# Shaping a minibinder against a Single Cache domain-containing protein

Target sequence: MRRTLLLATGLLLAAHTAIASEYATAKDAEAMVTKAISAIKANKQATYDEITAKDPKWVDRDLYPVVYDLQGKVLAHGQNAKQVGKDLIDMKDPDGKLFVKERVDLAQSKGKFWQDYKFTDPVTKKVLPKQMYCEKLEDTVVCAGIYKR

Starting binder sequence: ETVFEAIFKMFEALENADDVDELKEAKKRLVKAVKNTKIGKSKDFLEFLELIDKAIEIFEEYEKGKLSDSKLMSQLMRVNSQLNKVEEEAEKQ

Modelled complex:
């Protein structure tokens, strides 16, 4: 009973997270976005495919790129391939914040920016504060997110 | 299949499912694994199972074209927040 309940609360997922004990930094997120932009300029669809397939060059601990179009559609996702093709412009966090719409709006007004947002941690199941570094690239937004510390 | 394995597969399905059939299959395995156990009758497990049923209903509405991608993800994030609260209450035991 206790063993099963502990495992039910994501003990195995928590153990995987514990193995990855260090988190990416703001500098790492900026570098990841810069690298992704350079690769997308060179070969757009191949880079999207690599990101979505979790090619090791696009995964650094908890850090990975995500690419949106300016309508909020996911073009590439370094953690969850199932998101690719979804239109998330009206997605709300549990507090009702339209964080994808804000991200697209900031890309159009600022071009390069940091955005605070909340997202569900698949291991702890908690909505955790994160920061997303983003740069606009033509009709897209290229982002990488880190946990706020 | 042990209760542990079935629960792990259920969480994996919730994170990675692209269709409702994967969720329903994972739920079937979970219900079978807890059959004739005290865990399967506990209040905390029944609350957990209700939230799984809610997630399945959300995916069903989505597959019927009744939910946008944004609403699907918004409602799933809300269910995940509720699952966290059930787990927190269970840990206080």
């Amino acid at each position: 009973m206790r063993r099963t309940l502990l495992l039910a609360t994501g003990l195995l997922l928590a153990a995987h997270t514990a193995i990855a004990s260090e988190y990416a930094t703001a500098k790492d997120a900026e570098a990841m976005v810069t690298k992704a932009i350079s690769a997308i300029k060179a070969n757009k669809q191949a880079t999207y495919d690599e990101i979505t397939a979790k090619d090791p060059k696009w995964v650094d601990r908890d850090l990975y790129p995500v690419v949106y179009d300016l309508q909020g559609k996911v073009l590439a996702h370094g953690q969850n391939a199932k998101q690719v093709g979804k239109d998330l412009i009206d997605m709300k966090d549990p507090d009702g914040k339209l964080f994808v719409k804000e991200r697209v709006d900031l890309a159009q007004s600022k071009g390069k920016f940091w955005q605070d947002y909340k997202f569900t941690d698949p291991v702890t199941k908690k909505v955790l504060p994160k920061q997303m570094y983003c740069e606009k690239l033509e009709d897209t937004v290229v982002c990488a997110g880190i946990y706020k510390r | 299949e042990t209760v542990f394995e079935a629960i792990f597969k259920m969480f994996e399905a919730l994170e990675n499912a692209d269709d409702v059939d994967e969720l329903k299959e994972a739920k079937k395995r979970l219900v079978k694994a807890v059959k004739n156990t005290k865990i399967g009758k506990s209040k905390d497990f029944l609350e957990f199972l209700e939230l799984i049923d809610k997630a399945i209903e959300i995916f069903e509405e989505y597959e019927k074209g009744k939910l946008s991608d944004s609403k699907l993800m918004s409602q799933l994030m809300r269910v995940n927040s509720q699952l966290n609260k059930v787990e927190e209450e269970a840990e206080k035991q």

All structures and outcomes here come from a computational model, so they are plausible predictions that no experiment has checked.

## Outlying contacts

Binder E88, in helix 4, forms a salt bridge with target K126. Is E88D expected to keep, gain or lose binding?

It is likely to lose binding, and the model cannot place the variant reliably. Aspartate keeps the charge but may be too short to reach the lysine.

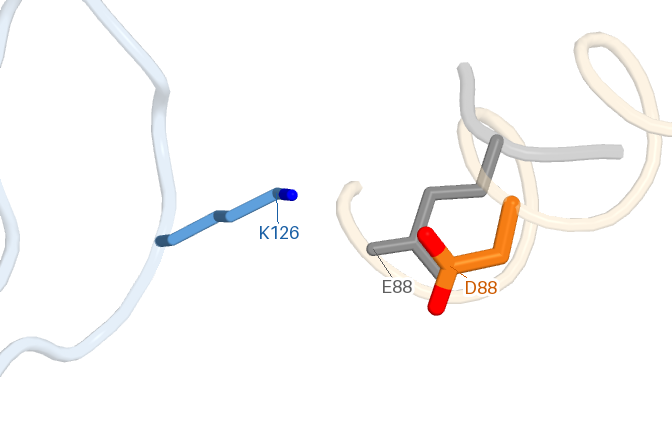
E88D on the earlier pose near target K126, with the old side chain gray, the new one orange and target residues blue. The close-ups each come from a single predicted structure, whose polar contacts are dashed; the description keeps to bonds found in a majority of the models.

Binder D18, in a loop, rests against target K82. What is the expected outcome of D18L?

Binding is probably diminished, with no dependable pose. Leucine removes a negative charge beside a lysine, which may explain the loss.

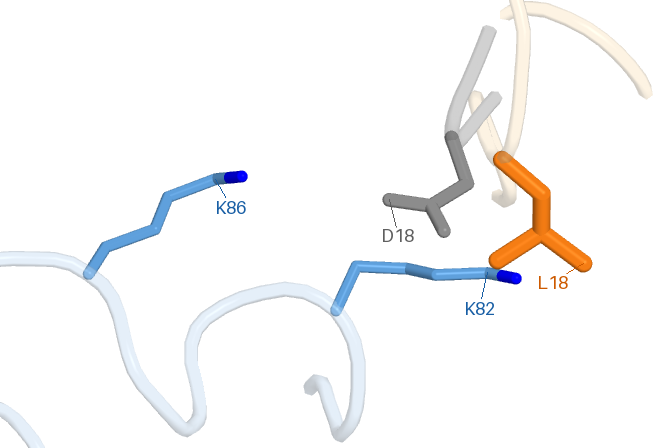
D18L on the earlier pose, near target K82 and K86.

Binder I7, in helix 1, touches target A8. Does I7L gain or lose predicted affinity?

It loses predicted affinity, and its placement is uncertain. The contacts do not explain why so mild a change matters.

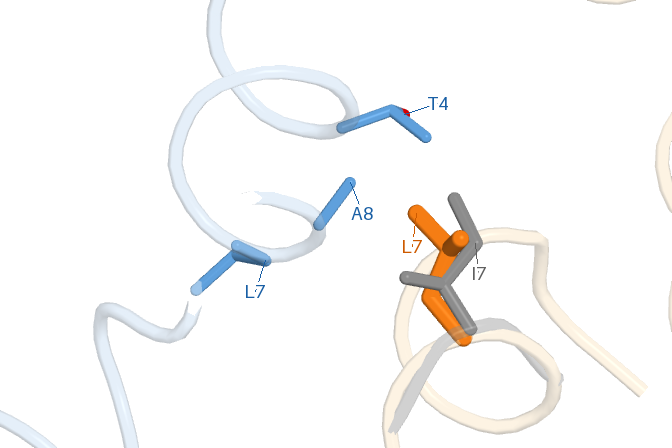
I7L on the earlier pose, near target T4, L7 and A8.

## The face of helix 4

Binder S74 lies against target K92 and hydrogen-bonds to its backbone. Is S74G predicted to bind better, worse or the same?

Worse, with no clear docking position. Glycine lacks the hydroxyl and favors helices less, which this starting interface may tolerate poorly.

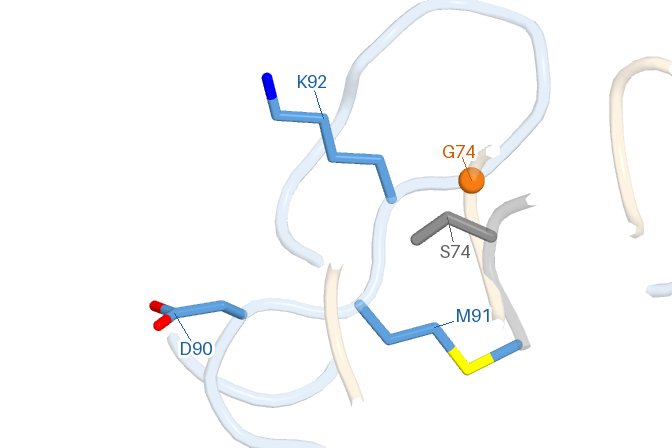
S74G on the earlier pose, near target D90, M91 and K92.

The next step combines D18G, S70T, N80D and N84Q. Binder D18 touches target K82, and binder S70 hydrogen-bonds along the target backbone from D87 to M91. Binder N80 grazes target T120 and K125, while binder N84 meets target K126. Should the variant keep, gain or lose binding?

It is likely to lose binding, and no trustworthy pose emerges. Threonine's extra methyl could crowd the target loop, but no single change can be blamed.

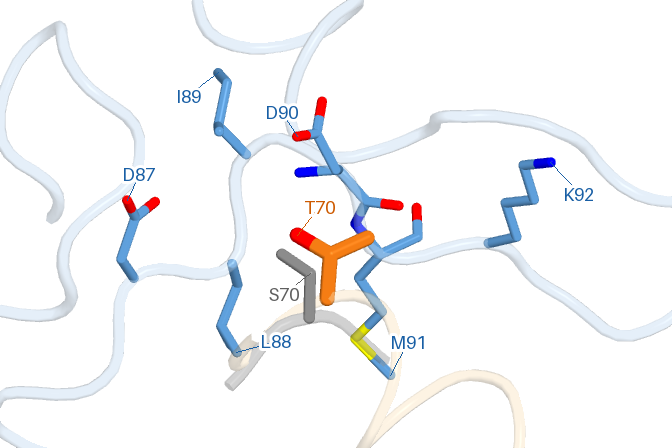
S70T on the earlier pose, along target D87 to K92.

Binder D69 touches target K86 and D87, hydrogen-bonding to the latter's backbone. What is the expected effect of D69N?

Binding is probably diminished, and the pose is unresolved. Asparagine is similar in size but neutral, so the charge near target K86 may matter.

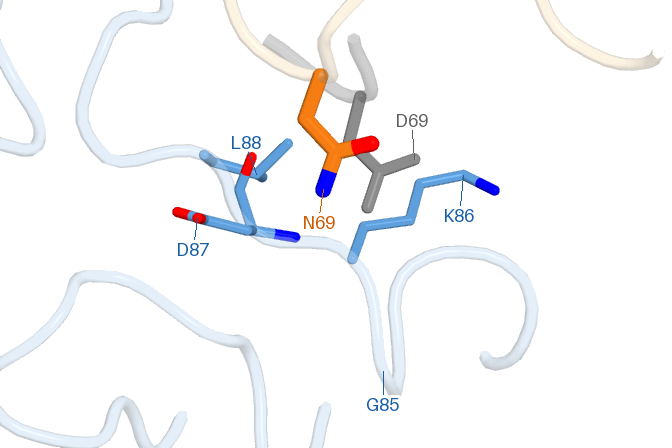
D69N on the earlier pose, near target G85 to L88.

Binder M77 sits against target D93, P94 and F119. Would M77L gain or lose affinity in the model?

It loses predicted affinity and finds no convincing placement. Branched leucine may fit this particular pose less easily than flexible methionine. The starting design remains the best so far.

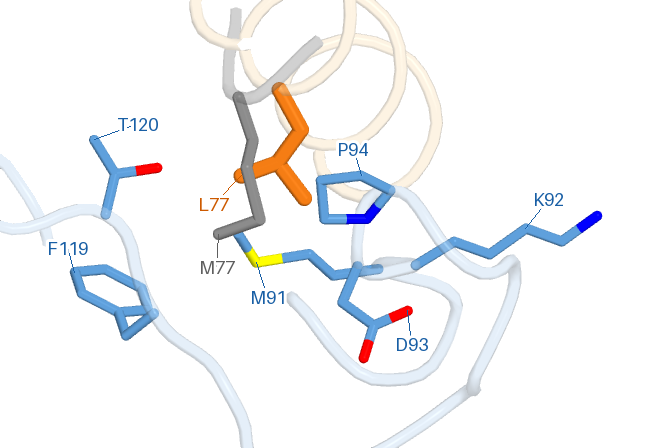
M77L on the earlier pose, near target M91, D93, P94 and F119.

Binder S81 has no lasting contact with the target. Is S81Y predicted to be better, worse or the same?

Far better, and it becomes the best design so far. The tyrosine lies against target P94, K118 and V127. The binder shifts, bringing its M77 and N80 against target V127 and its F8 against target K125, while its D69 and S70 lose hydrogen bonds to target D87. The large ring probably anchors the helix by covering nonpolar surface that serine could not reach.

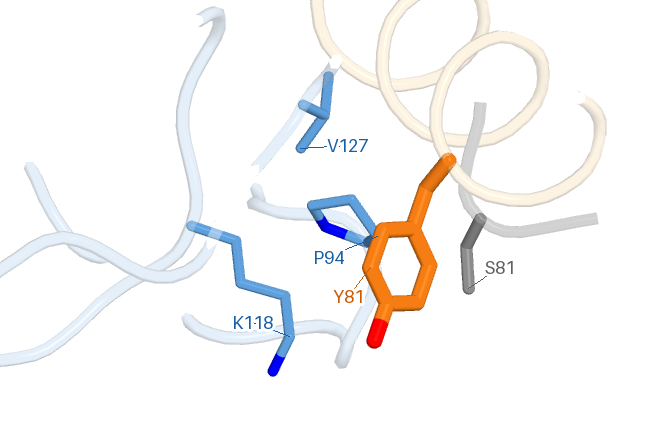
S81Y with target P94, K118 and V127.

Binder F11, in helix 1, now touches target K125 and K126, and binder M77 touches target M91, F119 and V127. Are F11Y and M77L together expected to keep, gain or lose binding?

They are likely to gain binding, and both are carried forward. Y11 stays against target K125, L77 meets target D93, P94, F119 and V127, and binder E15 gains a backbone hydrogen bond to target N80. Leucine may suit the shifted pose better than the original one, or F11Y may supply the gain. This step cannot separate them.

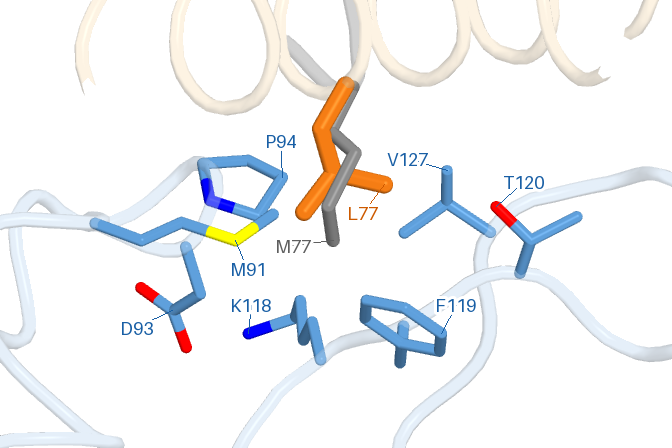
M77L among target M91, D93, P94, F119 and V127.

## Helix 4 and the loop after helix 1

Binder A17 only brushes target K82, while binder N80 touches target V127 and hydrogen-bonds to the backbone of target K125. What outcome is expected from A17N with N80D?

Binding is probably diminished, so neither is kept. N17 remains marginal, and D80 bonds to target T120 instead. The pose shifts, separating binder F8 from target K125 and binder Y81 from target K118, though binder D69 and M73 gain contacts. Aspartate cannot donate a side-chain hydrogen bond as asparagine can, making N80D the likelier cause.

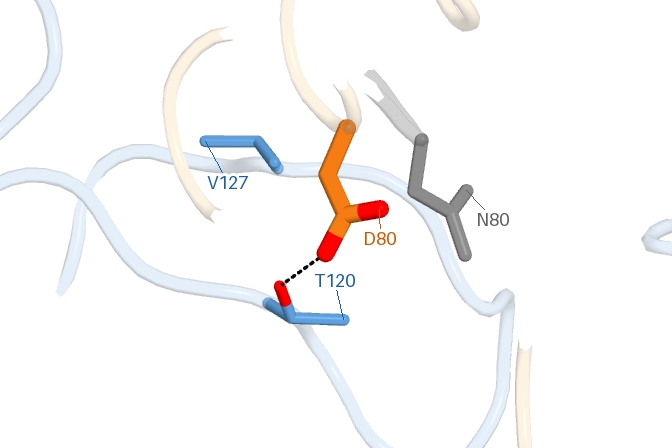
N80D near target T120 and V127, with the old binder laid onto the new pose.

Binder L77 nestles among target D93, P94, F119 and V127. Does L77R gain or lose predicted affinity?

It loses a great deal of predicted affinity, and the model cannot settle on a pose. Despite the nearby aspartate, the patch is mostly nonpolar, and burying a long, charged side chain there is probably costly.

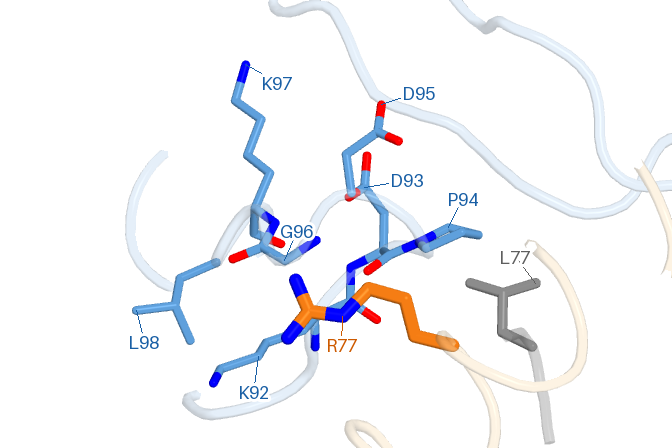
L77R on the earlier pose, near target K92 to L98.

Consider N16G, S74I, N80F and Y81E together. Binder N16, S74 and N80 make hydrogen bonds involving backbone with target K82, K92 and K125, respectively, and binder Y81 covers target P94, K118 and V127. Is the predicted binding better, worse or the same?

Far worse, with no credible pose. Replacing the anchoring ring with a charge is a plausible cause, but the lost polar side chains could also contribute.

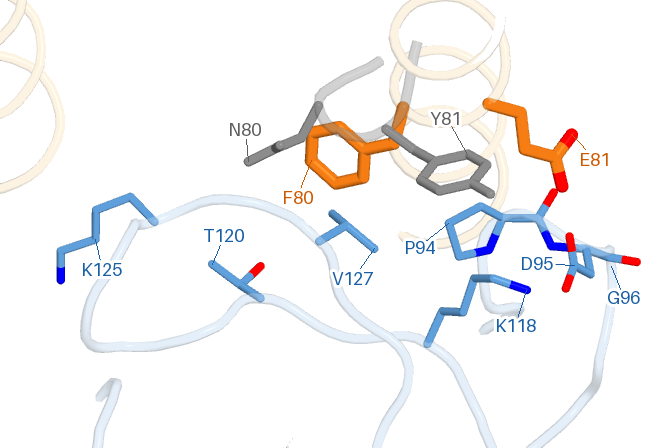
N80F and Y81E on the earlier pose, near target P94, K118, K125 and V127.

Binder E15 forms a salt bridge with target K125 and contacts target N80 and T120. Binder S74 still bonds to target K92. Should E15A with S74G keep, gain or lose binding?

It is likely to keep about the same binding, and is not adopted. Both small residues make only faint contact, while binder F8 reaches target T124 and binder L77 trades target D93 for M91. S74G hurt the starting design, so the firmer interface may now make that hydroxyl dispensable.

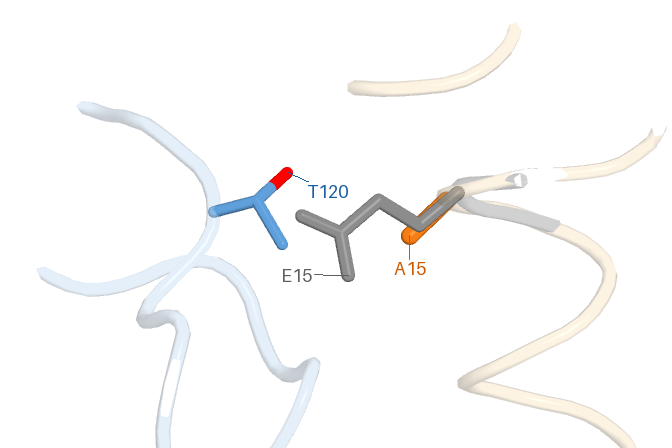
E15A near target T120, with the old binder laid onto the new pose.

Binder D18 now forms a salt bridge with target K82, which binder A17 skims. What is the expected result of A17I with D18E?

Binding is probably unchanged, and the best design so far stands. I17 makes no consistent contact, and E18 touches the lysine without the bridge. New contacts from binder S70 and M73 to target L88 may offset that loss.

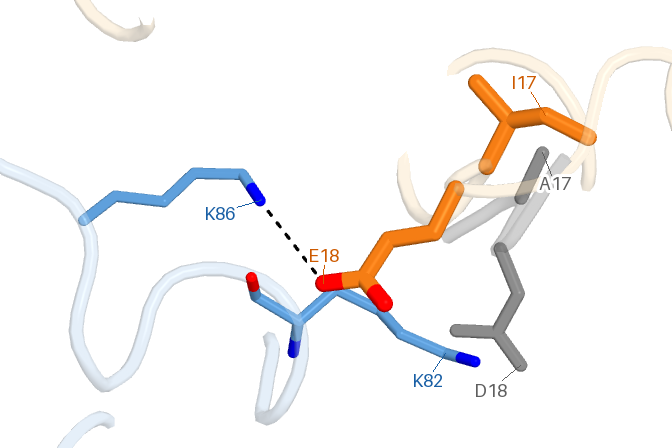
D18E and A17I near target K82 and K86, with the old binder laid onto the new pose.

## Helix 1 and its neighbors

This step combines E15N, N16Y, G40A and M73F. Binder E15 bridges to target K125, and binder N16 has a backbone hydrogen bond to target K82. Binder G40, in a loop, has no stable target contact, and binder M73 touches target M91. Does the variant gain or lose predicted affinity?

It gains predicted affinity, and all these changes are carried forward. N15 replaces the salt bridge with hydrogen bonds to target T120 and the backbone of target K125. Y16 lies against target N80 and K125, and F73 spreads across target K82, Q83, L88 and M91. A40 still makes no lasting contact. Broader ring packing and well-placed hydrogen bonds probably help, though no change is tested alone.

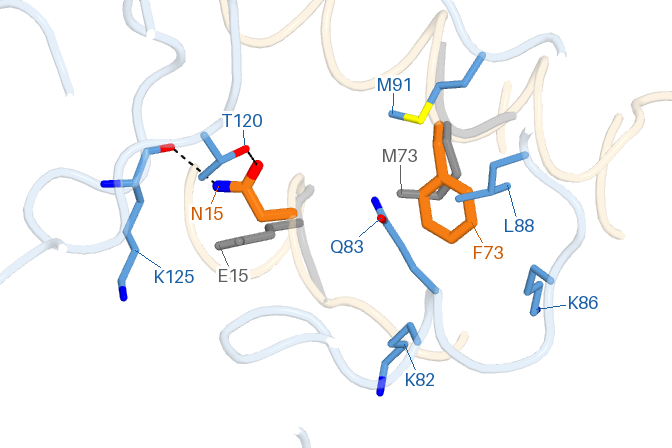
M73F and E15N with target K82, Q83, L88, M91, T120 and K125.

Binder Y11 rests on target K125 and K126, and binder Y16 on target N80 and K125. Is Y11E with Y16W predicted to be better, worse or the same?

Worse, so both tyrosines stay. E11 finds no steady partner, W16 touches target Q79 and N80, and binder N15 loses its bond to target K125. Rings against that lysine's long aliphatic stem seem more useful than an opposite charge nearby, although either change could be responsible.

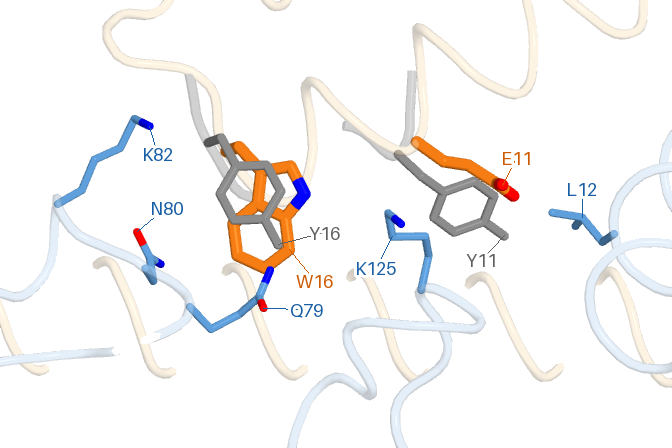
Y16W and Y11E near target Q79, N80 and K125, with the old binder laid onto the new pose.

Binder D18 retains its salt bridge with target K82. Is D18E alone expected to keep, gain or lose binding?

It is likely to keep it, and is not adopted. E18 touches the lysine without bridging, suggesting that a negative charge nearby is enough.

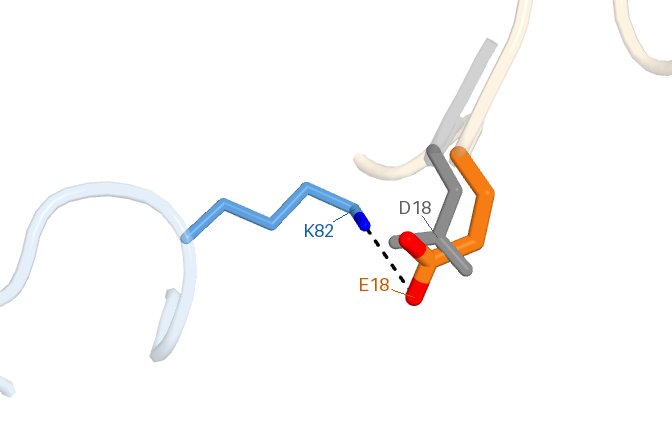
D18E beside target K82.

## The whole interface

The best design overall carries F11Y, E15N, N16Y, G40A, M73F, M77L and S81Y. It is confidently placed and predicted to bind far better than the start.

Final binder sequence: ETVFEAIFKMYEALNYADDVDELKEAKKRLVKAVKNTKIAKSKDFLEFLELIDKAIEIFEEYEKGKLSDSKLFSQLLRVNYQLNKVEEEAEKQ

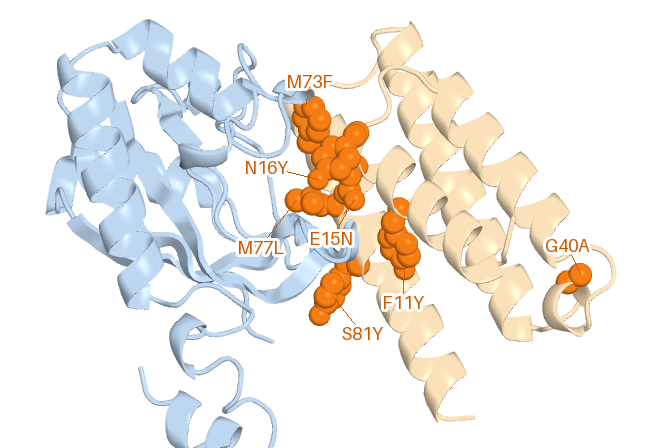
The final complex, with the target pale blue, the binder pale orange and side chains that differ from the start as orange spheres.

The predictions favor a nonpolar ridge along binder helix 4. Its best-supported feature is tyrosine at 81, over target P94, K118 and V127. Binder position 77 suits an uncharged, hydrophobic residue against target M91, P94 and F119. Phenylalanine at 73 covers target L88 and M91, though its own contribution is unproven.

Around this ridge, the model favors rings at binder 11 and 16 against target K125, and asparagines at binder 15 and 80 bonding to the target backbone. Binder S70 follows the target loop from D87 to M91, while acidic residues at binder 18 and 69 complement target K82 and K86.

The predictions argue against arginine at binder 77 and against neutralizing 18 or 69. With less certainty, because these changes came in groups, they also disfavor acidic residues at binder 11, 80 and 81.